Scientist: The target is an HTH deoR-type domain-containing protein from Leptotrichia: MKNLNYDFIKNLNNRESTIKAEIKKRKILEVQIQKIMEFFETNDELTRSELEKLLNIKESRARDLLRYLVKNDMLQKIGATRNIRYIKTVGKNQSQKPSEK

The starting nanobody, numbered sequentially along its chain, is: QVQLVESGGGLVRTGGSLRLSCAASGSLPILNNMKWYRQAPGLQREWIATIVGEDLVVYASSVEGRFTGSRENEETVYLYLNNLEPEDTAVYYCEVRDDRTSRSYWGQGTQVTVSS

Predicted complex (target, then binder):
């Protein structure tokens, strides 16, 4: 106790607030990912427009979420420019040509 | 700062099962995403599963239905490997990523060998 000071206590409180915000953000993300995986039970491909409708979110939010899922290996981006779609990651040792770009 | 240790690998027959464990120590991110990867000889490392937060596990299509991930706590996750096939022979790794810094931490891996 005698080694604690005001700045130390204040920093602990700030860390707790940040932790609570991060936990809330993670729970929202978990629900969103769950819905996306449920979509893939009956669909092979997902577009950004379909994601917007699925989650009732705007374009920029959907774009960021798809980027996150690709970066974290949960989805793979396929197609090019006007035909961009997303699929569940299969595994790199099973990936096939052709490249649809 | 973060150390990961995989365990539970071994030699099993086709159709067999194993439970892999990943134990973390150090300064882990809150509700970290702990991931499983594997690397077979001569192949690139492939993603297998991500334990997202507390309740969600997302699988690569190639292992869905046969592999089951779970989280015991913030420091320990499991990967249950069922109906193993020779093609599942690989070194299995766990990874934790701090999304804030984009820093990844990896274990040294545990060998799984599936004989015919």
């Amino acid at each position: 106790m005698k080694n604690l000071n005001y700045d130390f206590i204040k920093n602990l409180n700030n860390r707790e607030s940040t932790i609570k915000a991060e936990i809330k953000k993670r729970k929202i993300l978990e629900v969103q990912i769950q819905k996306i995986m449920e979509f893939f039970e009956t669909n092979d491909e997902l577009t950004r427009s379909e994601l917007e409708k699925l989650l009732n979110i705007k374009e920029s939010r959907a774009r960021d979420l798809l980027r996150y899922l690709v970066k974290n290996d949960m989805l793979q981006k396929i197609g090019a420019t006007r035909n961009i779609r997303y699929i569940k990651t299969v595994g790199k040792n099973q990936s096939q040509k052709p490249s649809e770009k | 700062q973060v150390q990961l240790v995989e365990s539970g690998g071994g030699l099993v027959r086709t159709g067999g099962s194993l439970r892999l464990s990943c134990a973390a120590s150090g300064s882990l991110p809150i509700l970290n995403n702990m991931k499983w990867y594997r690397q077979a000889p001569g192949l690139q490392r492939e993603w297998i599963a991500t334990i997202v937060g507390e309740d969600l596990v997302v699988y690569a299509s190639s292992v869905e239905g046969r592999f089951t991930g779970s989280r015991e706590n913030e420091e320990t996750v499991y990967l249950y490997l069922n109906n193993l096939e020779p093609e599942d022979t690989a070194v299995y790794y766990c990874e934790v990523r701090d999304d804030r810094t984009s820093r990844s931490y990896w274990g040294q891996g545990t060998q799984v060998t599936v004989s015919s």

Colleague: All structures and binding outcomes here are computed predictions, not measurements.

Scientist: What does L31Q+K35G+V58I do to the starting binder, our first reference?

Colleague: In CDR1, L31 rests on target I23 and R26, and K35 hydrogen-bonds to target N72; in CDR2, V58 touches target M37 and M74. Predicted binding is greatly reduced. No reliable pose emerges, and the mutations' effects can't be separated.

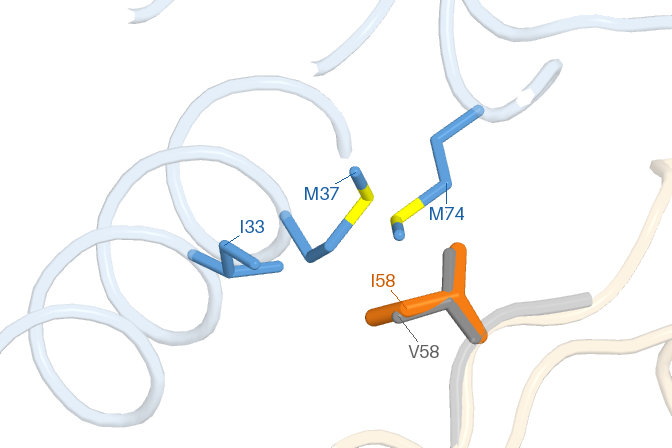
V58I overlaid on the reference pose near target I33, M37 and M74, with the old side chain gray, the new orange and target residues blue. Each close-up shows one of several predicted models, with close polar atoms joined by dashes; the description keeps to bonds found in a majority of the models.

Scientist: And V58F alone, at that contact with the target's methionines?

Colleague: It ranks far lower, with no convincing placement. An aromatic ring is probably too bulky for the space valine fills.

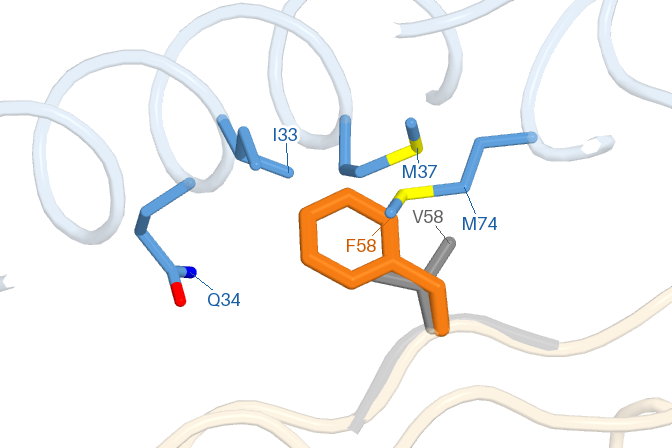
V58F overlaid on the reference pose near target M37 and M74.

Scientist: What about K35L, replacing the lysine bonded to target N72?

Colleague: Predicted binding is about unchanged. Leucine lies against N72 without the hydrogen bond, suggesting that bond is dispensable, though contacts also shift elsewhere.

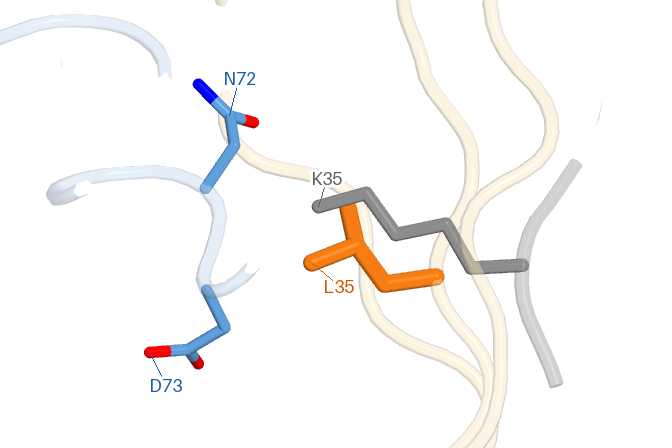
K35L beside target N72 and D73.

Scientist: In CDR1, N33 hydrogen-bonds to target Y68. How does N33Q fare?

Colleague: It ranks about level. The longer amide keeps that bond, which may suffice, although binder I30 and D99 lose contacts.

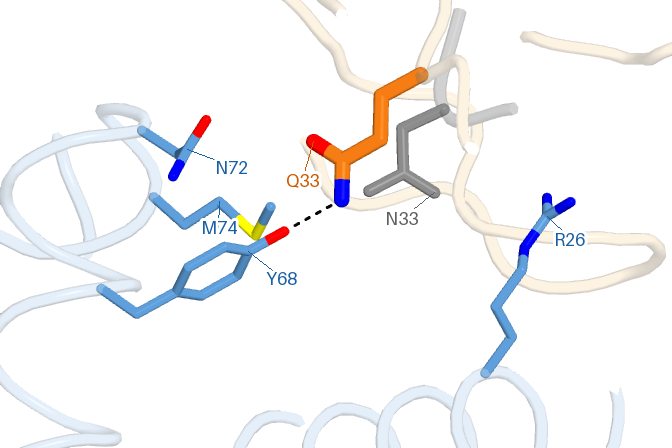
N33Q near target Y68 and N72.

Scientist: What happens with L31E+T50D+S102K?

Colleague: Binder L31 touches target I23 and R26, CDR2's T50 touches target M74, and CDR3's S102 has no steady partner. The variant is predicted to be very harmful. It has no dependable pose; placing carboxylates against nonpolar side chains may be costly.

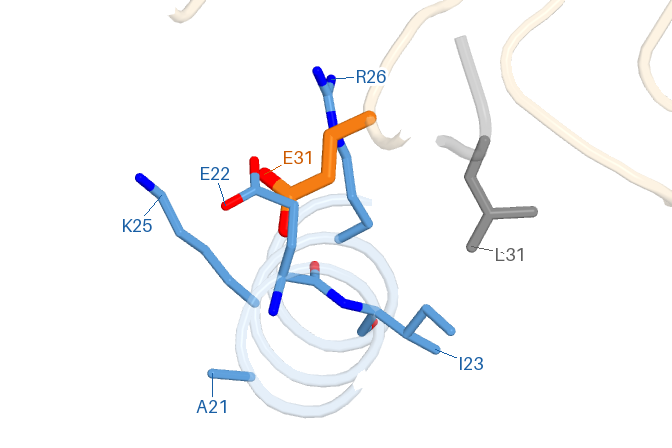
L31E overlaid on the reference pose near target E22, I23 and R26.

Scientist: And R97D+D99E, in CDR3?

Colleague: Binder R97 grazes target K71 and N72, while D99 forms a salt bridge with target R26. The pair is expected to enhance affinity and becomes the reference. D97 remains peripheral, but E99 keeps the bridge and both touches and hydrogen-bonds to target Y68. Glutamate's extra reach plausibly helps, though this variant isolates neither mutation.

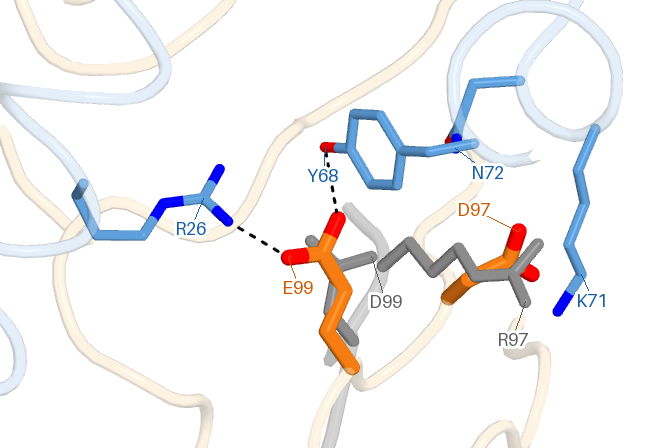
R97D+D99E with target R26, Y68, K71 and N72.

Scientist: How about P29Y+L31V+D55A?

Colleague: In CDR1, P29 has no regular contact and L31 leans on target R26. CDR2's D55 makes a backbone hydrogen bond to target E30, despite their like charges. Predicted binding is essentially unchanged. Y29 reaches target I19, V31 loses its packing on R26, and A55 keeps the backbone bond without the repulsion. Gains and losses may cancel.

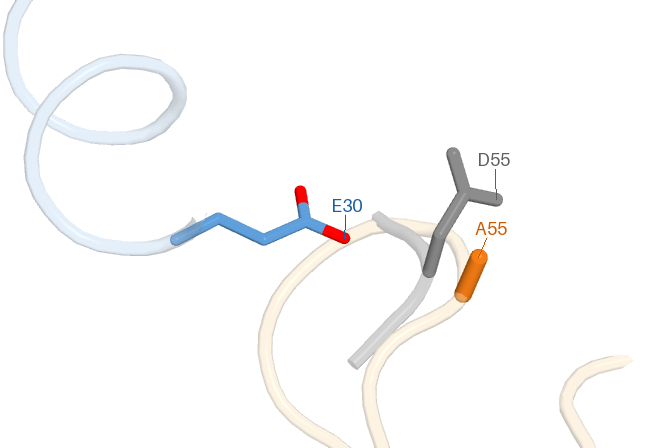
D55A beside target E30.

Scientist: What does L28F+V52I+E99D do?

Colleague: CDR1's L28 lacks a stable contact, CDR2's V52 touches target M74, and E99 holds target R26 and Y68. The variant ranks lower. F28 stays unengaged and I52 adds contacts with target E30 and I33, but D99 loses both partners. Shortening that acid is a plausible cause.

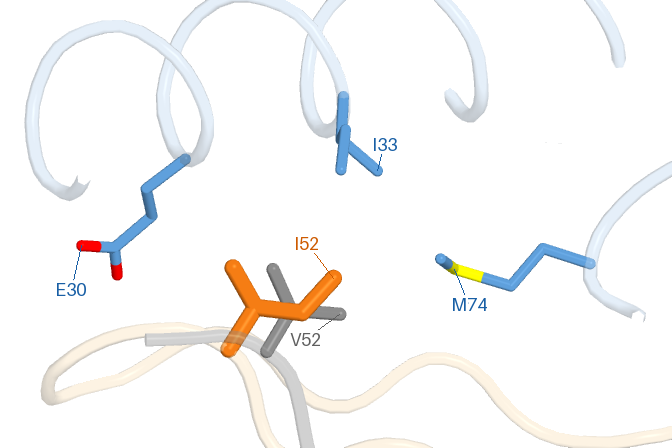
V52I among target E30, I33 and M74.

Scientist: And N32T+T50S+Y59F?

Colleague: CDR1's N32 brushes target R26; in CDR2, T50 rests on target M74 and Y59 has no consistent partner. Together the mutations are predicted to be harmless, without a gain. T32 has no lasting contact, S50 only skims target N72 and M74, and F59 skims target K88. These modest changes probably disturb little that matters.

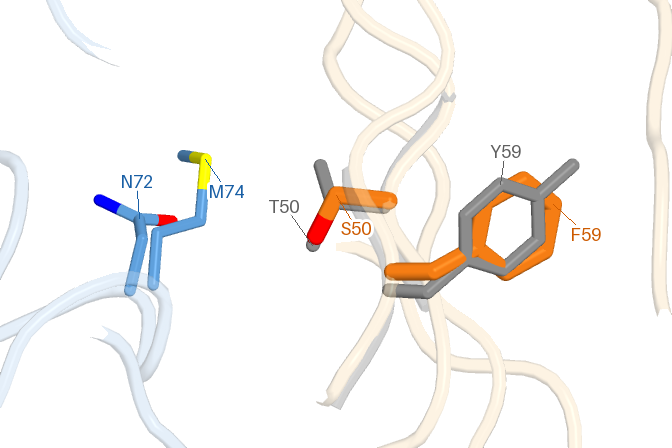
T50S+Y59F with target N72 and M74.

Scientist: What about N32D+K35S+S102D?

Colleague: Binder K35 lies against target N72, while N32 and S102 lightly touch target R26 and K71, respectively. This combination is expected to reduce affinity sharply. Without a trustworthy pose, contacts can't explain why.

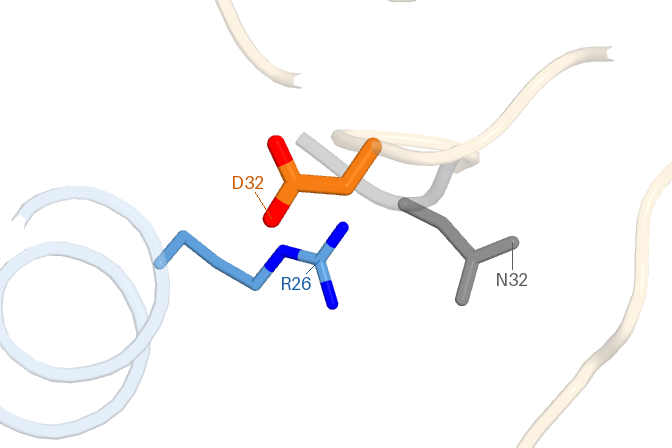
N32D overlaid on the reference pose beside target R26.

Scientist: Binder D97 only grazes target K71 and N72. What does the reversal D97R do alone?

Colleague: Predicted binding is reduced, so the reference keeps aspartate. Arginine presses against target K71, and the two positive charges probably repel. That suggests position 97 contributes to the gain from R97D+D99E.

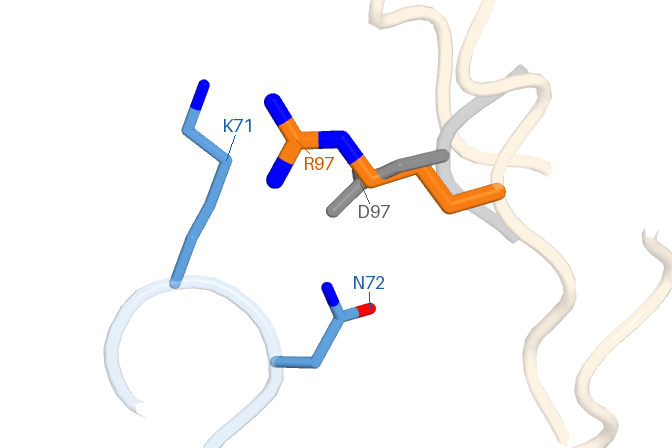
D97R beside target K71 and N72.

Scientist: And D55S, replacing the acid whose backbone bonds to target E30?

Colleague: It ranks higher and is carried forward as the reference. Serine keeps the backbone bond and adds a side-chain hydrogen bond to E30. Trading repulsion for a hydroxyl donor likely helps; the alanine in the earlier variant removes the charge but offers no such donor.

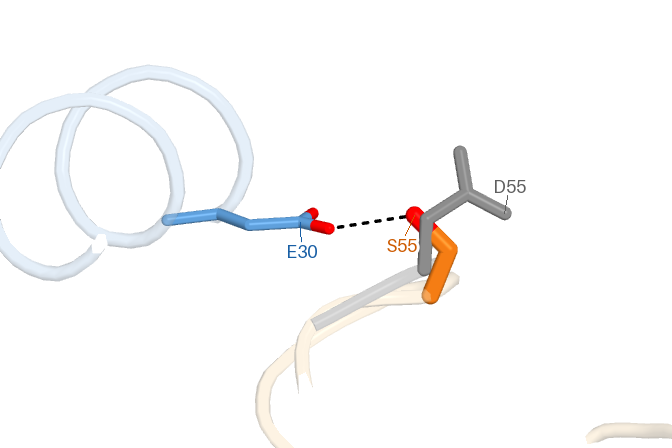
D55S beside target E30.

Scientist: How does M34Y+D97R+S102D compare?

Colleague: CDR1's M34 has no steady target contact, while D97 skims target N72 and S102 skims target K71. Predicted binding is improved, making this the reference. Y34 remains unengaged, R97 touches K71 and hydrogen-bonds to N72, and D102 forms a salt bridge with K71. Since D97R alone ranks lower, context seems to matter: the new acid may offset the crowded positive charges. No single mutation can take the credit.

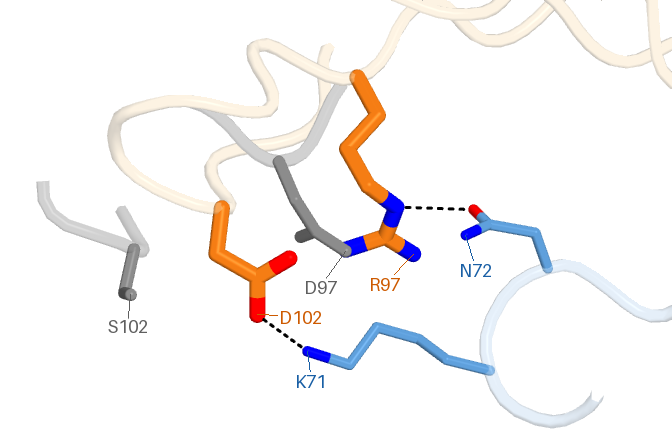
D97R+S102D with target K71 and N72.

Scientist: What happens with L31Y+L56T?

Colleague: Binder L31 now touches target E22, K25 and R26, and CDR2's L56 nestles against target E30, I33 and Q34. The variant ranks far lower. Y31 retains only R26; T56 adds hydrogen bonds to E30 and Q34 but leaves I33. The new bonds apparently can't repay the packing lost at one or both sites.

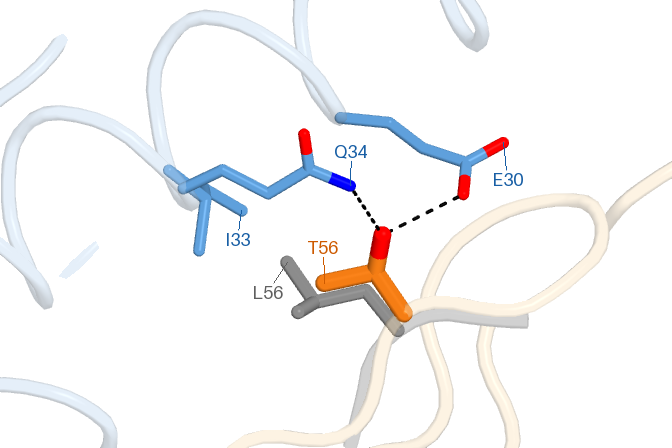
L56T with target E30, I33 and Q34.

Scientist: Binder N33 now hydrogen-bonds to target Y68 and N72. What about N33S?

Colleague: Predicted binding is greatly reduced. Serine keeps the bond to N72 but loses Y68, and binder V52 loses target L29. The smaller side chain may leave this spot underfilled.

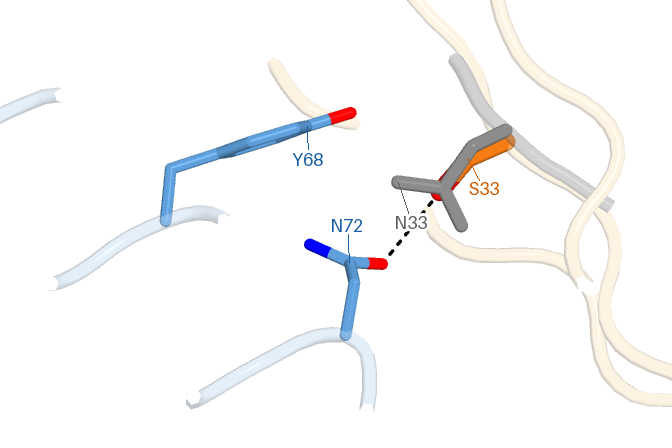
N33S beside target Y68 and N72.

Scientist: And N33V, replacing that same doubly bonded asparagine?

Colleague: It ranks about the same, and N33 stays. Valine only brushes target Y68 and N72, so a missing hydrogen bond can't by itself explain serine's result. With glutamine also tolerated earlier, adequate bulk is the likelier requirement.

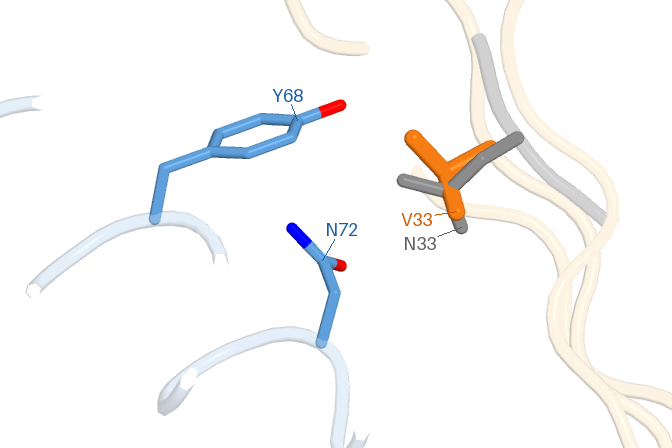
N33V beside target Y68 and N72.

Scientist: What does Y34M+S55G+D102S do?

Colleague: Binder Y34 has no stable partner, S55 hydrogen-bonds to target E30, and D102 pairs with target K71. The variant is expected to reduce affinity substantially. M34 stays unengaged, while G55 and S102 scarcely reach E30 and K71. Losing those polar anchors is the probable cause, though an indirect effect at position 34 remains possible.

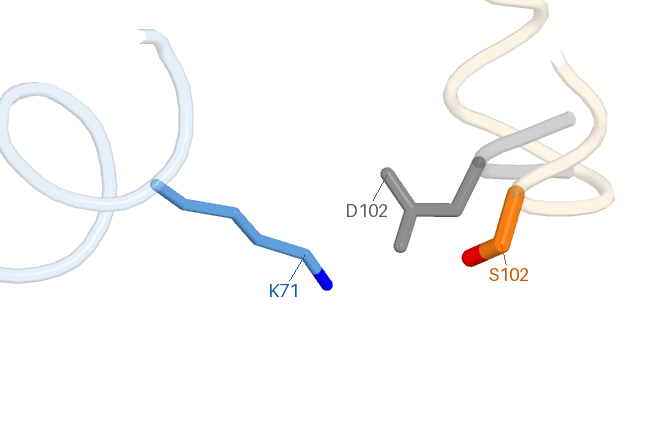
D102S beside target K71.

Scientist: How about V52E+G53E+R100H?

Colleague: In CDR2, V52 sits against target L29, I33 and M74, and G53 skims target R26 and E30; CDR3's R100 grazes target E22. The mutations are predicted to be very harmful together. No reliable complex emerges, plausibly because the glutamates bring charge onto a hydrophobic patch and close to E30.

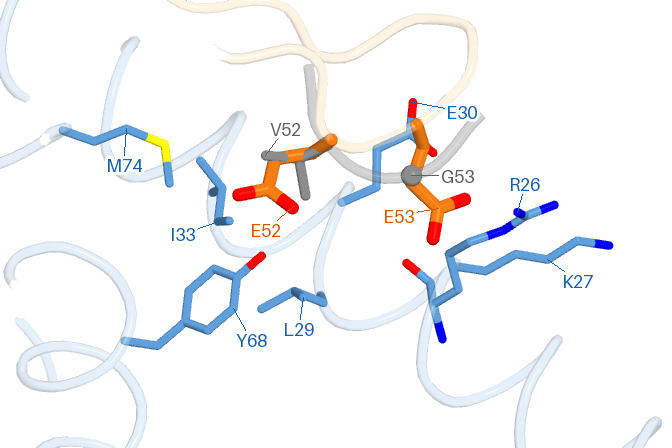
V52E+G53E overlaid on the reference pose near target L29, E30, I33 and M74.

Scientist: And L56Q, where leucine touches target E30, I33 and Q34 and makes a backbone bond to E30?

Colleague: It ranks much lower. Glutamine touches the same residues but loses the backbone bond, and binder I30, N33 and R97 also lose contacts. A polar amide seems a poor substitute for leucine against I33, consistent with the variant containing L56T.

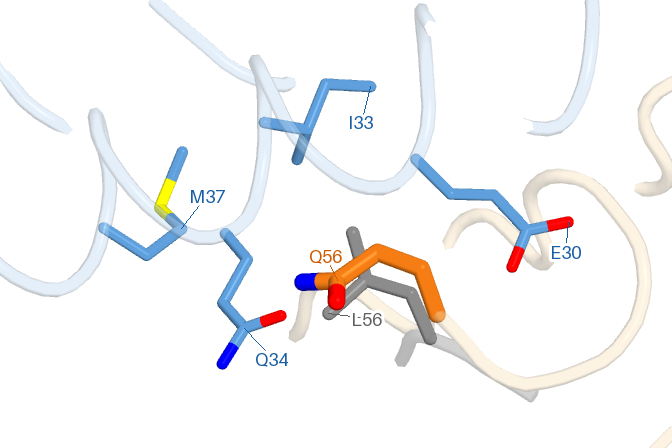
L56Q near target E30, I33, Q34 and M37.

Scientist: Which design is best overall?

Colleague: The one carrying M34Y+D55S+D99E+S102D, with position 97 back at arginine. It ranks far higher than the start, and its interface is confidently predicted: QVQLVESGGGLVRTGGSLRLSCAASGSLPILNNYKWYRQAPGLQREWIATIVGESLVVYASSVEGRFTGSRENEETVYLYLNNLEPEDTAVYYCEVRDERTDRSYWGQGTQVTVSS

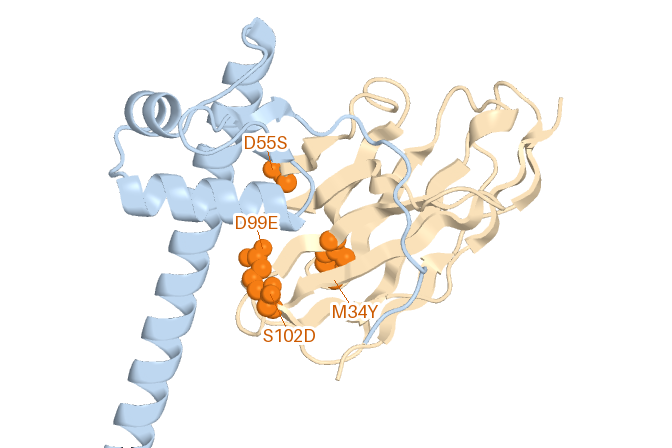
The final complex, with the target pale blue, the binder pale orange and side chains differing from the start as orange spheres.

Scientist: So what does this target want from a binder?

Colleague: The predictions favor aliphatic side chains at binder positions 52, 56 and 58, covering target L29, I33, M37 and M74. Around them, they favor a small hydrogen-bond donor at 55 for target E30, glutamate at 99 reaching target Y68, and an acid at 102 for target K71 when 97 is arginine. Position 33 seems to need more bulk than serine, and the best design keeps L31 against target R26. Framework residues Y37, W47 and E64 add contacts to target D73, M74 and K88, respectively, though no variant tests them.

The predictions argue against an aromatic ring at 58, polar replacements at 56 and an uncompensated positive charge beside target K71. Acids at 50 or 52, facing the hydrophobic patch, also look unfavorable, although that evidence comes only from combined mutations.